Fitting a nanobody to the heme-degrading monooxygenase HmoA

Oily side chains gain from being covered, while charged ones resist burial unless they find a partner. The site considered here, on HmoA from Burkholderiales, mixes the two: leucines and aromatic rings lie among arginine, lysine and glutamate. How can a binder cover one kind without stranding the other?

The target sequence is: MILEVASLMIRPGGQAAFEAAFEKAQRLIVGIDGYLSHELQHSIEHEHHYTLLIEWRSLEAPTLGFRKSPGFLRWRELLQEHLEVPPSIEHFQAVAAPARAFRPD

The starting binder, a 118-residue nanobody, is: QVQLVETGGGLVQPGGSLKLSCAASGSISSFDMMGWYRQAPGKQRELVATMFKGGGVLSEDSVKGRFTISRDNAKNTVYLQMNSLKPEDTAVYYCNALNLGWSYDDYWGQGTQVTVSS

Backbone model:
Amino acid sequence: MILEVASLMIRPGGQAAFEAAFEKAQRLIVGIDGYLSHELQHSIEHEHHYTLLIEWRSLEAPTLGFRKSPGFLRWRELLQEHLEVPPSIEHFQAVAAPARAFRPD
Amino acid sequence: QVQLVETGGGLVQPGGSLKLSCAASGSISSFDMMGWYRQAPGKQRELVATMFKGGGVLSEDSVKGRFTISRDNAKNTVYLQMNSLKPEDTAVYYCNALNLGWSYDDYWGQGTQVTVSS
């Protein structure tokens, strides 16, 4: 399992419009082979900062699967205007101890 | 636009070694990811090893301990040292350079054949 963390810096005053656009855009990732889950979080300290967390089965799923799909172009089209700068993206894997998911459901 | 050219493929016996090179026509230090994929006949292309701008490396489990990715930014070249080669490593190996975020810069080489057989 790979955790993708995207730091999203939203243009001032654009939070509601971004969240509405994200509601549409999120459908484009849920159908990608290797997608597991995602969550969009809003920073408490920094009003214009969001973090998008996506769990993938493998590193190839976002980097080969999603980014080479027509869905990625639509994703960028829907979201790009809302961001002040391009997203900062980093990928993480679990530390062996502890080997727990964030919260079991 | 960046061109990627792979070299170093060939025929090798099981247990042997090869070193693949991927020469880029421009600076490689700006890419978020550079690495190696492979495609065996009748199989899907799969990640072998990738190197991130920050120096981190991710490798497929089946090649960990046998394959080592490295780069030389001055030569704009990424390498894959392949040791203890097995018949299942037989594939066309592709170099890839990729930026994350909004950039759609996704470059591939033409591939180099690696054949492991006795």

Every structure and effect on binding here is an estimate from a model, and none has been measured. Numbering runs sequentially along each chain, not by an antibody scheme. Each trial makes one or more swaps in the best design so far, called the parent. Residues belong to the binder unless identified as the target's.

Trial 1 swaps Asn96 to Ser, Gly101 to Arg and Trp102 to Met, all in the CDR3 loop. Asn96 has no steady contact, Gly101's backbone hydrogen-bonds to the target's Arg67, and Trp102 lies among target residues including Trp75, Leu79, Leu83 and Pro87. Should this variant bind worse than the parent?

Result: Yes, far worse by prediction, with no reliable pose. Losing the large ring or putting arginine near arginine could each be responsible.

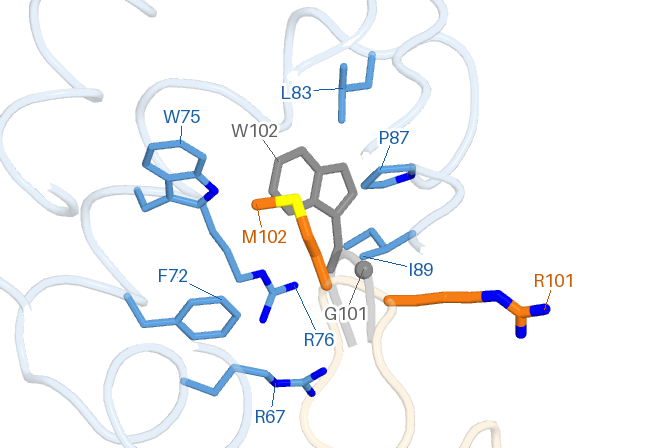
Trp102 to Met and Gly101 to Arg near the target's Arg67, Trp75 and Leu83, with old side chains gray, new ones orange and target residues blue. In every panel, a dashed line is a polar contact in that particular model; the text follows the consensus of the predictions, so the two can differ.

Trial 2 swaps Leu58 to Tyr in CDR2 and Leu98 to Gln in CDR3. Leu58 touches the target's Leu59, and Leu98 rests against the target's Thr63 and Arg67. Is predicted binding lower or higher?

Result: Higher, and this becomes the parent. Tyr58 keeps the old contact, while Gln98 hydrogen-bonds to the target's Arg67 and Thr63 backbone. Either the broader ring or the new bonds could be helping.

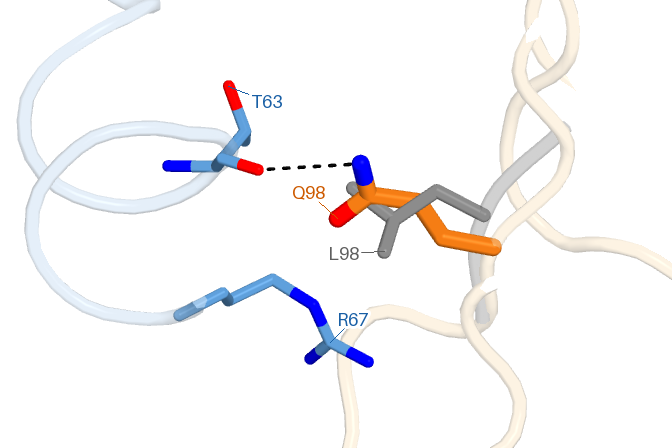
Leu98 to Gln beside the target's Thr63 and Arg67.

Trial 3 swaps Tyr58 to Asp, where the ring lies against the target's Leu59. Could this tighten the modelled hold?

Result: No, it loosens, so the parent stays. Asp58 still reaches that leucine, but a small charged group is probably a poor cover for hydrocarbon.

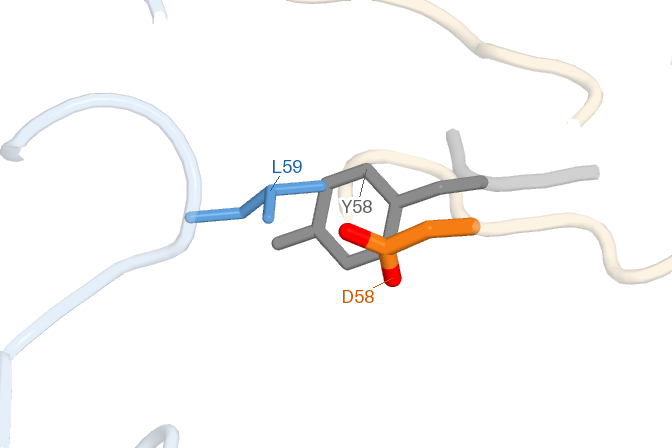
Tyr58 to Asp beside the target's Leu59.

Trial 4 swaps Thr50 to Ser in CDR2 and Asp106 to Thr in CDR3. Thr50 grazes the target's Leu59, and Asp106 forms a salt bridge with the target's Arg67. True or false: this would cost some binding.

Result: True, predicted binding falls. Ser50 remains marginal and Thr106 finds no steady partner. The missing charge pair is the likelier cause, though it is not tested alone.

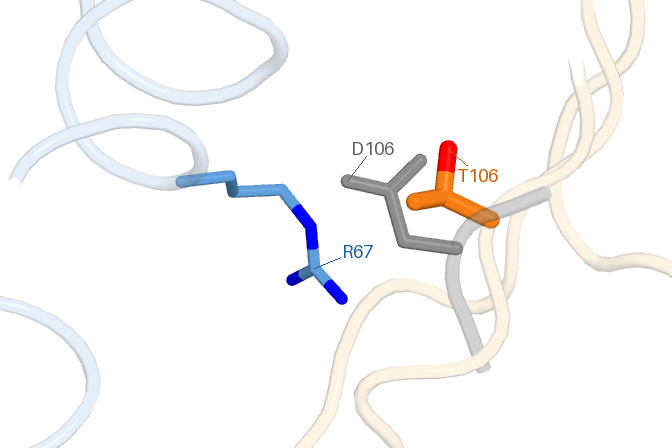
Asp106 to Thr near the target's Arg67.

Trial 5 swaps Gly56 to Ser, at a CDR2 position with no steady target contact. Does this strengthen, weaken or preserve binding?

Result: It strengthens it, by this estimate, giving a new parent. Ser56 makes no steady contact either. Elsewhere, framework Tyr37 gains a hydrogen bond to the target's Thr63, and Phe52 leaves the target's Leu59. Serine may steady the loop by being less flexible than glycine.

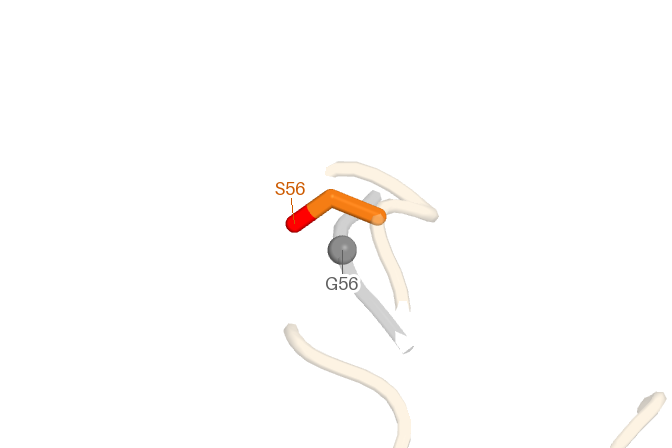
Gly56 to Ser, with no target residue near enough to draw.

Trial 6 swaps Thr50 to Phe and Trp102 to Glu. Thr50 only brushes the target's Leu59, while Trp102 nestles among the target's Leu8, Trp75, Leu79, Leu83 and Pro87. True or false: this variant would outperform the parent.

Result: False, it is predicted to fall far short, and no dependable pose emerges. Burying a carboxylate in an oily pocket is probably costly, and Phe50 may add crowding.

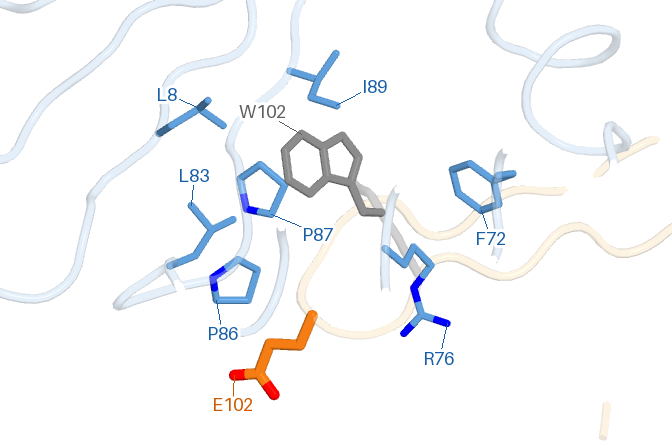
Trp102 to Glu, laid onto the parent's pose, near the target's Leu8, Leu83 and Pro87.

Trial 7 swaps Met33 to Gln in CDR1, where methionine presses against the target's Thr63. Should we expect weaker binding?

Result: Yes, much weaker in the model. Gln33 hardly reaches that threonine, and Tyr104 loses the target's Leu73. The two side chains are similar in length, so methionine's nonpolar character probably matters.

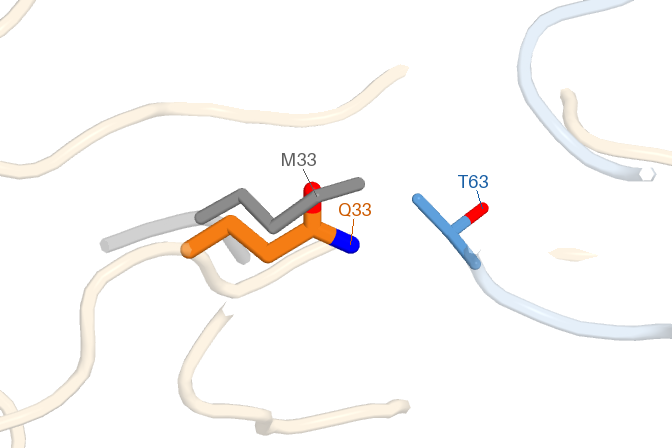
Met33 to Gln beside the target's Thr63.

Trial 8 swaps Gln98 to Gly. The glutamine both touches and hydrogen-bonds to the target's Thr63 and Arg67. Does computed binding go down or up?

Result: Far down. Gly98 has no steady contact, Ser103 loses its backbone bond to the target's Arg67, and Tyr104 slips off the target's Leu73 and Arg76. A side chain here seems to fill space and brace the loop.

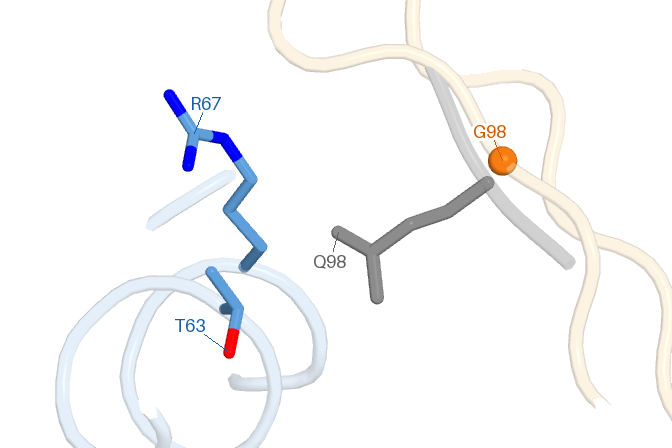
Gln98 to Gly beside the target's Thr63 and Arg67.

Trial 9 swaps Gln98 to Arg, Tyr104 to Phe and Asp105 to Tyr, all in CDR3. Gln98 bonds to the target's Thr63 and Arg67, Asp105 skims that same arginine, and Tyr104 lies against the target's Phe72, Leu73 and Arg76. Could these give a tighter hold?

Result: No, the predicted hold is far looser and the pose uncertain. Adding a positive charge and removing a negative one beside the target's Arg67 plausibly hurts, but no swap is isolated.

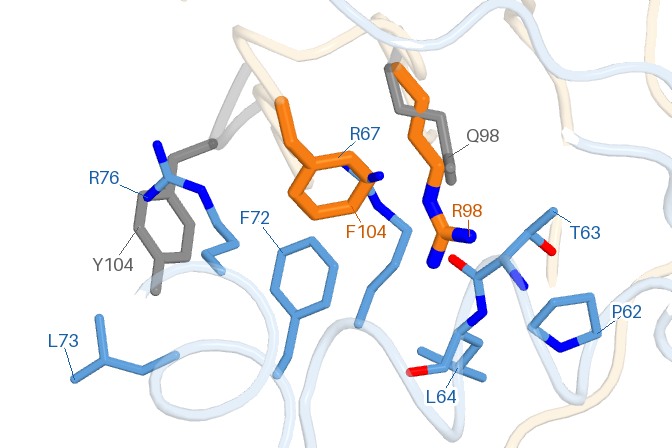
Tyr104 to Phe and Gln98 to Arg, laid onto the parent's pose, near the target's Thr63, Arg67 and Phe72.

Trial 10 swaps Thr50 to Tyr, where threonine makes only glancing contact with the target's Leu59. True or false: some binding would be lost.

Result: True, a great deal by prediction. Tyr50 reaches the target's Leu64, but framework Tyr37 and Arg45 lose that residue, and Tyr37's bond to the target's Thr63 disappears. The ring seems to displace more than it adds.

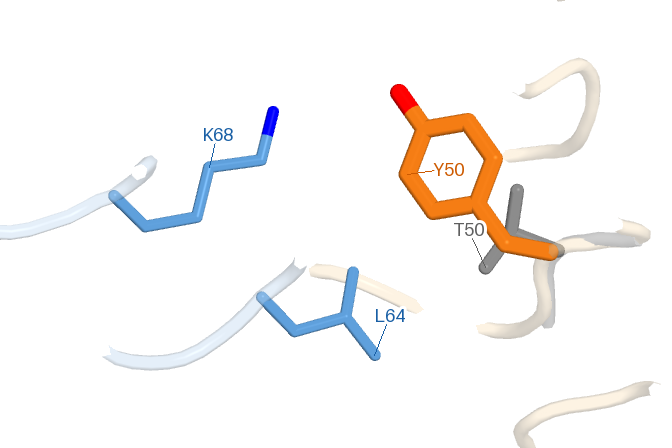
Thr50 to Tyr near the target's Leu64 and Lys68, with the old binder laid onto the new pose.

Trial 11 swaps Trp102 to Ile and Asp106 to Gln. Trp102 occupies the target's oily pocket, and Asp106 pairs with the target's Arg67. What is your estimate: stronger, weaker or unchanged?

Result: Much weaker, by this estimate, with no trustworthy pose. Isoleucine is oily but may be too small for the pocket, and neutral glutamine cannot form a salt bridge.

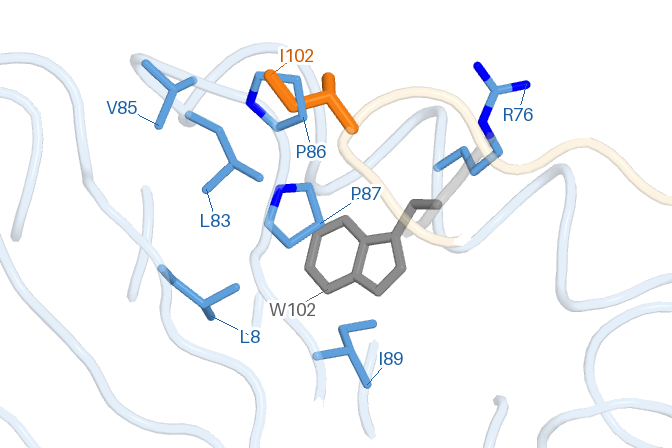
Trp102 to Ile, laid onto the parent's pose, near the target's Leu8, Leu83 and Pro87.

Trial 12 swaps Tyr58 to His and, in CDR3, Leu100 to Ile. Tyr58 contacts the target's Leu59 and Gln93, and Leu100 the target's His91. True or false: this variant would beat the parent.

Result: False, it is predicted to do far worse. Ile100 adds contacts with the target's Thr63 and Ile89, but His58 merely grazes the target's Glu60. Met33 and Tyr37 also lose their contacts. Gains at one spot may be outweighed by loosening elsewhere.

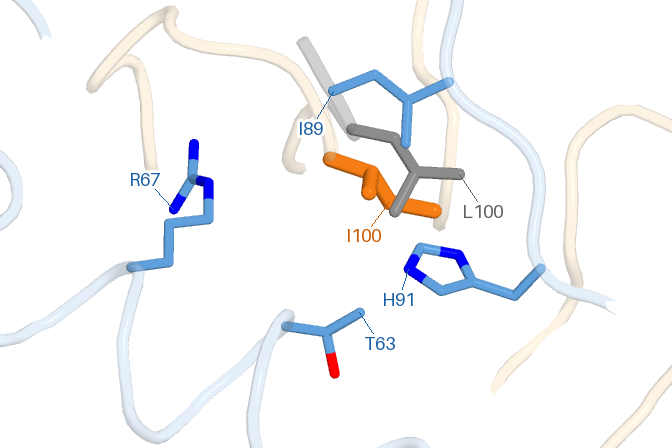
Leu100 to Ile among the target's Thr63, Ile89 and His91.

Trial 13 swaps Leu100 to Pro and Gly101 to Ile. Leu100 meets the target's His91, and Gly101's backbone bonds to the target's Arg67. Should this variant bind worse?

Result: Yes, far worse in the model, which cannot place it with confidence. Both swaps restrict the backbone, perhaps preventing the turn that presents Trp102.

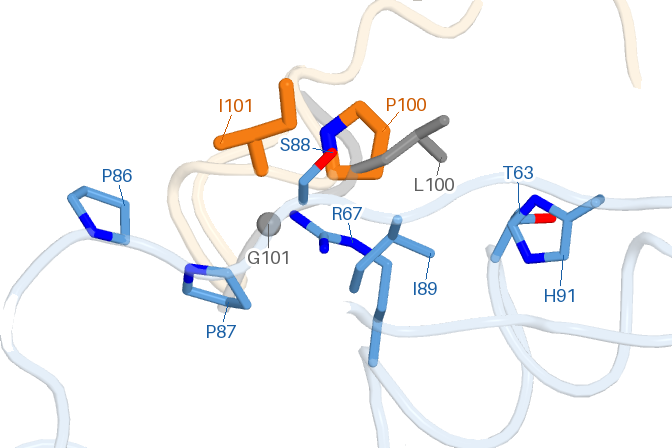
Gly101 to Ile and Leu100 to Pro, laid onto the parent's pose, near the target's Arg67, Ile89 and His91.

Trial 14 swaps Ser103 to Phe and Tyr104 to Arg in CDR3. Ser103's backbone bonds to the target's Arg67, and Tyr104 covers the target's Phe72, Leu73 and Arg76. Is predicted binding lower or higher?

Result: Neither; it is essentially the same, and the parent stays. Phe103 now lies against target residues including Arg76, Leu79 and Leu83, while Arg104 supplies the backbone bond to the target's Arg67. The neighbors appear to trade jobs.

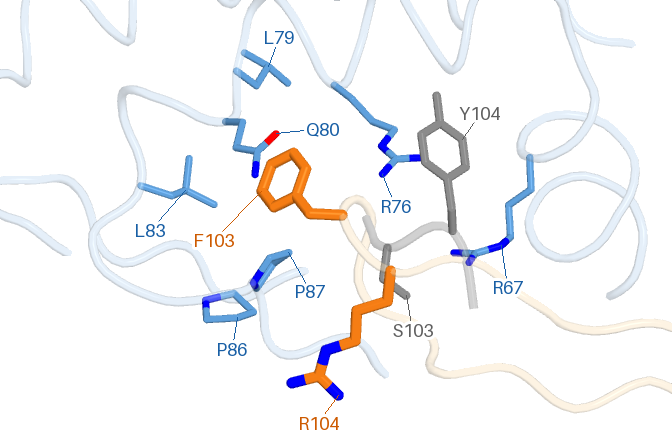
Ser103 to Phe and Tyr104 to Arg near the target's Arg67, Arg76 and Leu79.

Trial 15 swaps Thr50 to Asp, Leu100 to Val and Gly101 to Pro. Thr50 skims the target's Leu59, Leu100 touches the target's His91, and Gly101 bonds to the target's Arg67. Could the hold tighten?

Result: No, it is predicted to be far looser, with no settled pose. Proline may distort the turn, though the shorter valine and the new charge are also suspects.

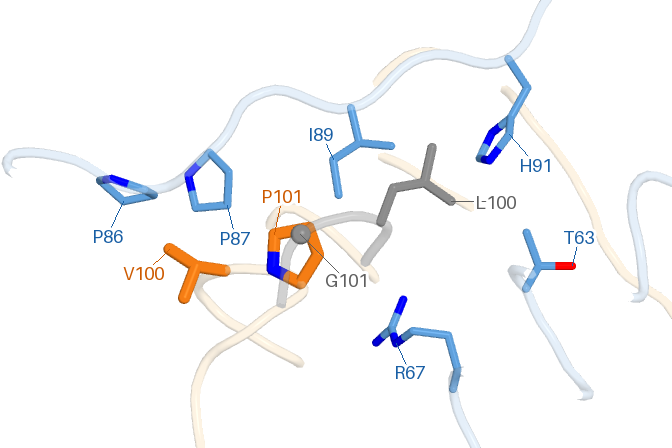
Gly101 to Pro and Leu100 to Val near the target's Arg67, Ile89 and His91.

Trial 16 swaps Gln98 to Leu, restoring the starting residue. Gln98 hydrogen-bonds to the target's Arg67 and Thr63 backbone. True or false: this would cost binding.

Result: False; predicted binding rises, making this the parent. Leu98 rests against both target residues without those bonds. Nonpolar coverage seems worth more here, which suggests that Tyr58 drove the gain in trial 2.

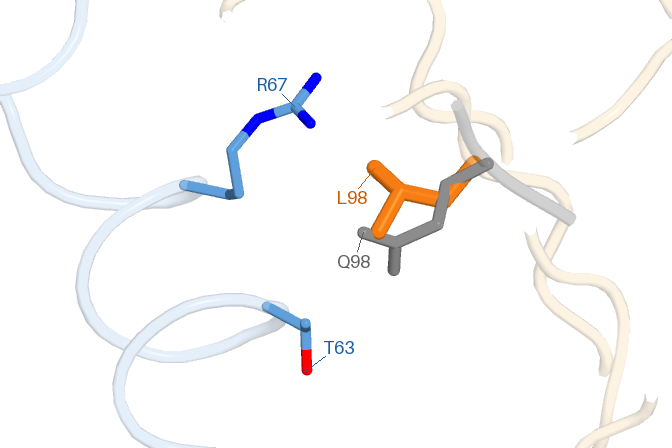
Gln98 to Leu beside the target's Thr63 and Arg67.

Trial 17 swaps Leu100 to Phe, where leucine sits against the target's Ile89 and His91. Would this strengthen, weaken or preserve binding?

Result: It weakens it greatly, by this estimate. Phe100 keeps both contacts and adds a backbone bond to the target's Arg67, but Leu98 loses the target's Thr63 and Trp102 the target's Leu8. The larger ring may push its neighbors out of place.

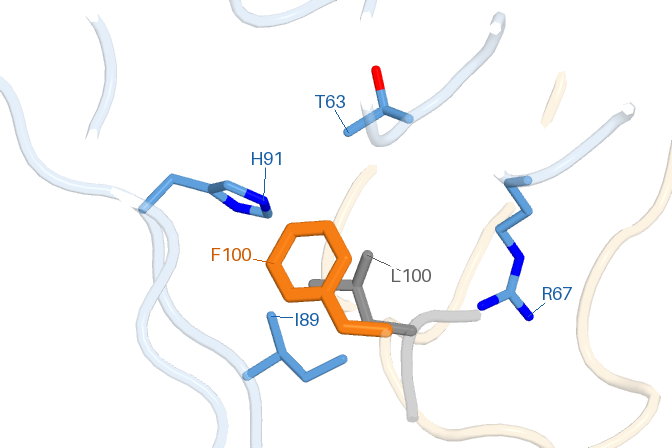
Leu100 to Phe among the target's Arg67, Ile89 and His91.

Trial 18 swaps Leu98 to Tyr, Ser103 to Val and Tyr104 to Trp. Leu98 touches the target's Thr63 and Arg67, Ser103's backbone bonds to that arginine, and Tyr104 meets the target's Leu73 and Arg76. True or false: this variant would outperform the parent.

Result: True by prediction, and it becomes the parent. The pose shifts. Tyr98 bonds to the target's Thr63 backbone and lies along the target's Arg67 and Lys68. Val103 and Trp104 cover the target's Pro86, and Trp104's backbone bonds to the target's Arg67 and Arg76. Framework Arg45 no longer sits near the target's like-charged Lys68. Broader packing and less repulsion may both help, but the swaps share the credit.

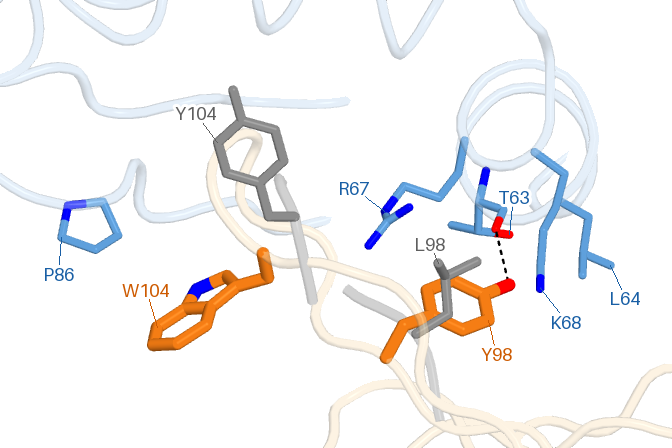
Tyr104 to Trp and Leu98 to Tyr near the target's Thr63, Arg67, Lys68 and Pro86, with the old binder laid onto the new pose.

Trial 19 swaps Ser56 to Gly, where serine now just brushes the target's Leu59. Should this variant bind worse than the parent?

Result: Yes, far worse by prediction. Gly56 has no steady contact, and the distant Trp102 loses the target's Leu52 and Ile89. This agrees with trial 5, though local contacts cannot explain so large an effect.

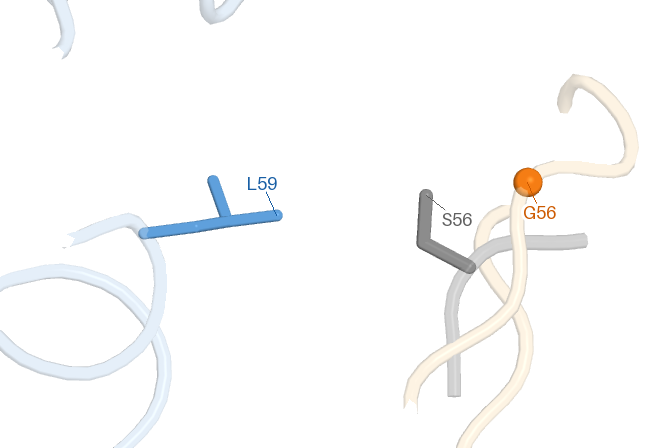
Ser56 to Gly near the target's Leu59.

The best design overall comes from trial 18. It carries Ser56, Tyr58, Tyr98, Val103 and Trp104, has a confidently modelled interface, and is predicted to bind far better than the start.

Its sequence is: QVQLVETGGGLVQPGGSLKLSCAASGSISSFDMMGWYRQAPGKQRELVATMFKGGSVYSEDSVKGRFTISRDNAKNTVYLQMNSLKPEDTAVYYCNAYNLGWVWDDYWGQGTQVTVSS

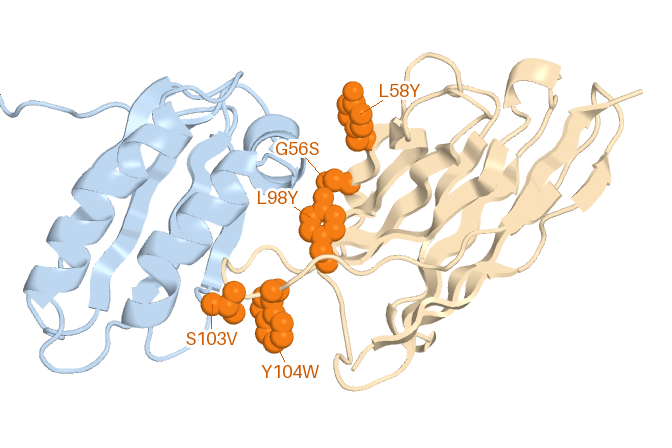
The final complex, with the target pale blue, the binder pale orange and side chains that differ from the start as orange spheres.

What does this target want? The predictions favor a CDR3 that fills the oily pocket and gives the nearby charges partners. Trp102 sits among the target's Leu8, Leu52, Phe72, Trp75, Leu79, Pro87 and Ile89, approached through Leu100 and a flexible Gly101. Every variant replacing Gly101 or Trp102 fares far worse, although always alongside other swaps. Position 98 favors a substantial, largely nonpolar side chain, while Val103 and Trp104 cover the target's Pro86 at positions that tolerate some rearrangement. Acidic side chains suit the target's basic residues: Asp105 pairs with its Arg76, and Asp106 with its Arg67 and Lys68.

Outside CDR3, the predictions favor Tyr58 against the target's helix around Glu60 and Leu64, a modest Thr50, a nonpolar Met33, and Ser56 despite its slight contact. They disfavor big rings at 50 or 100, glycine at 56 or 98, and charge at 58. More tentatively, they also disfavor charge at 102, proline at 100 or 101, and arginine at 98 or 101.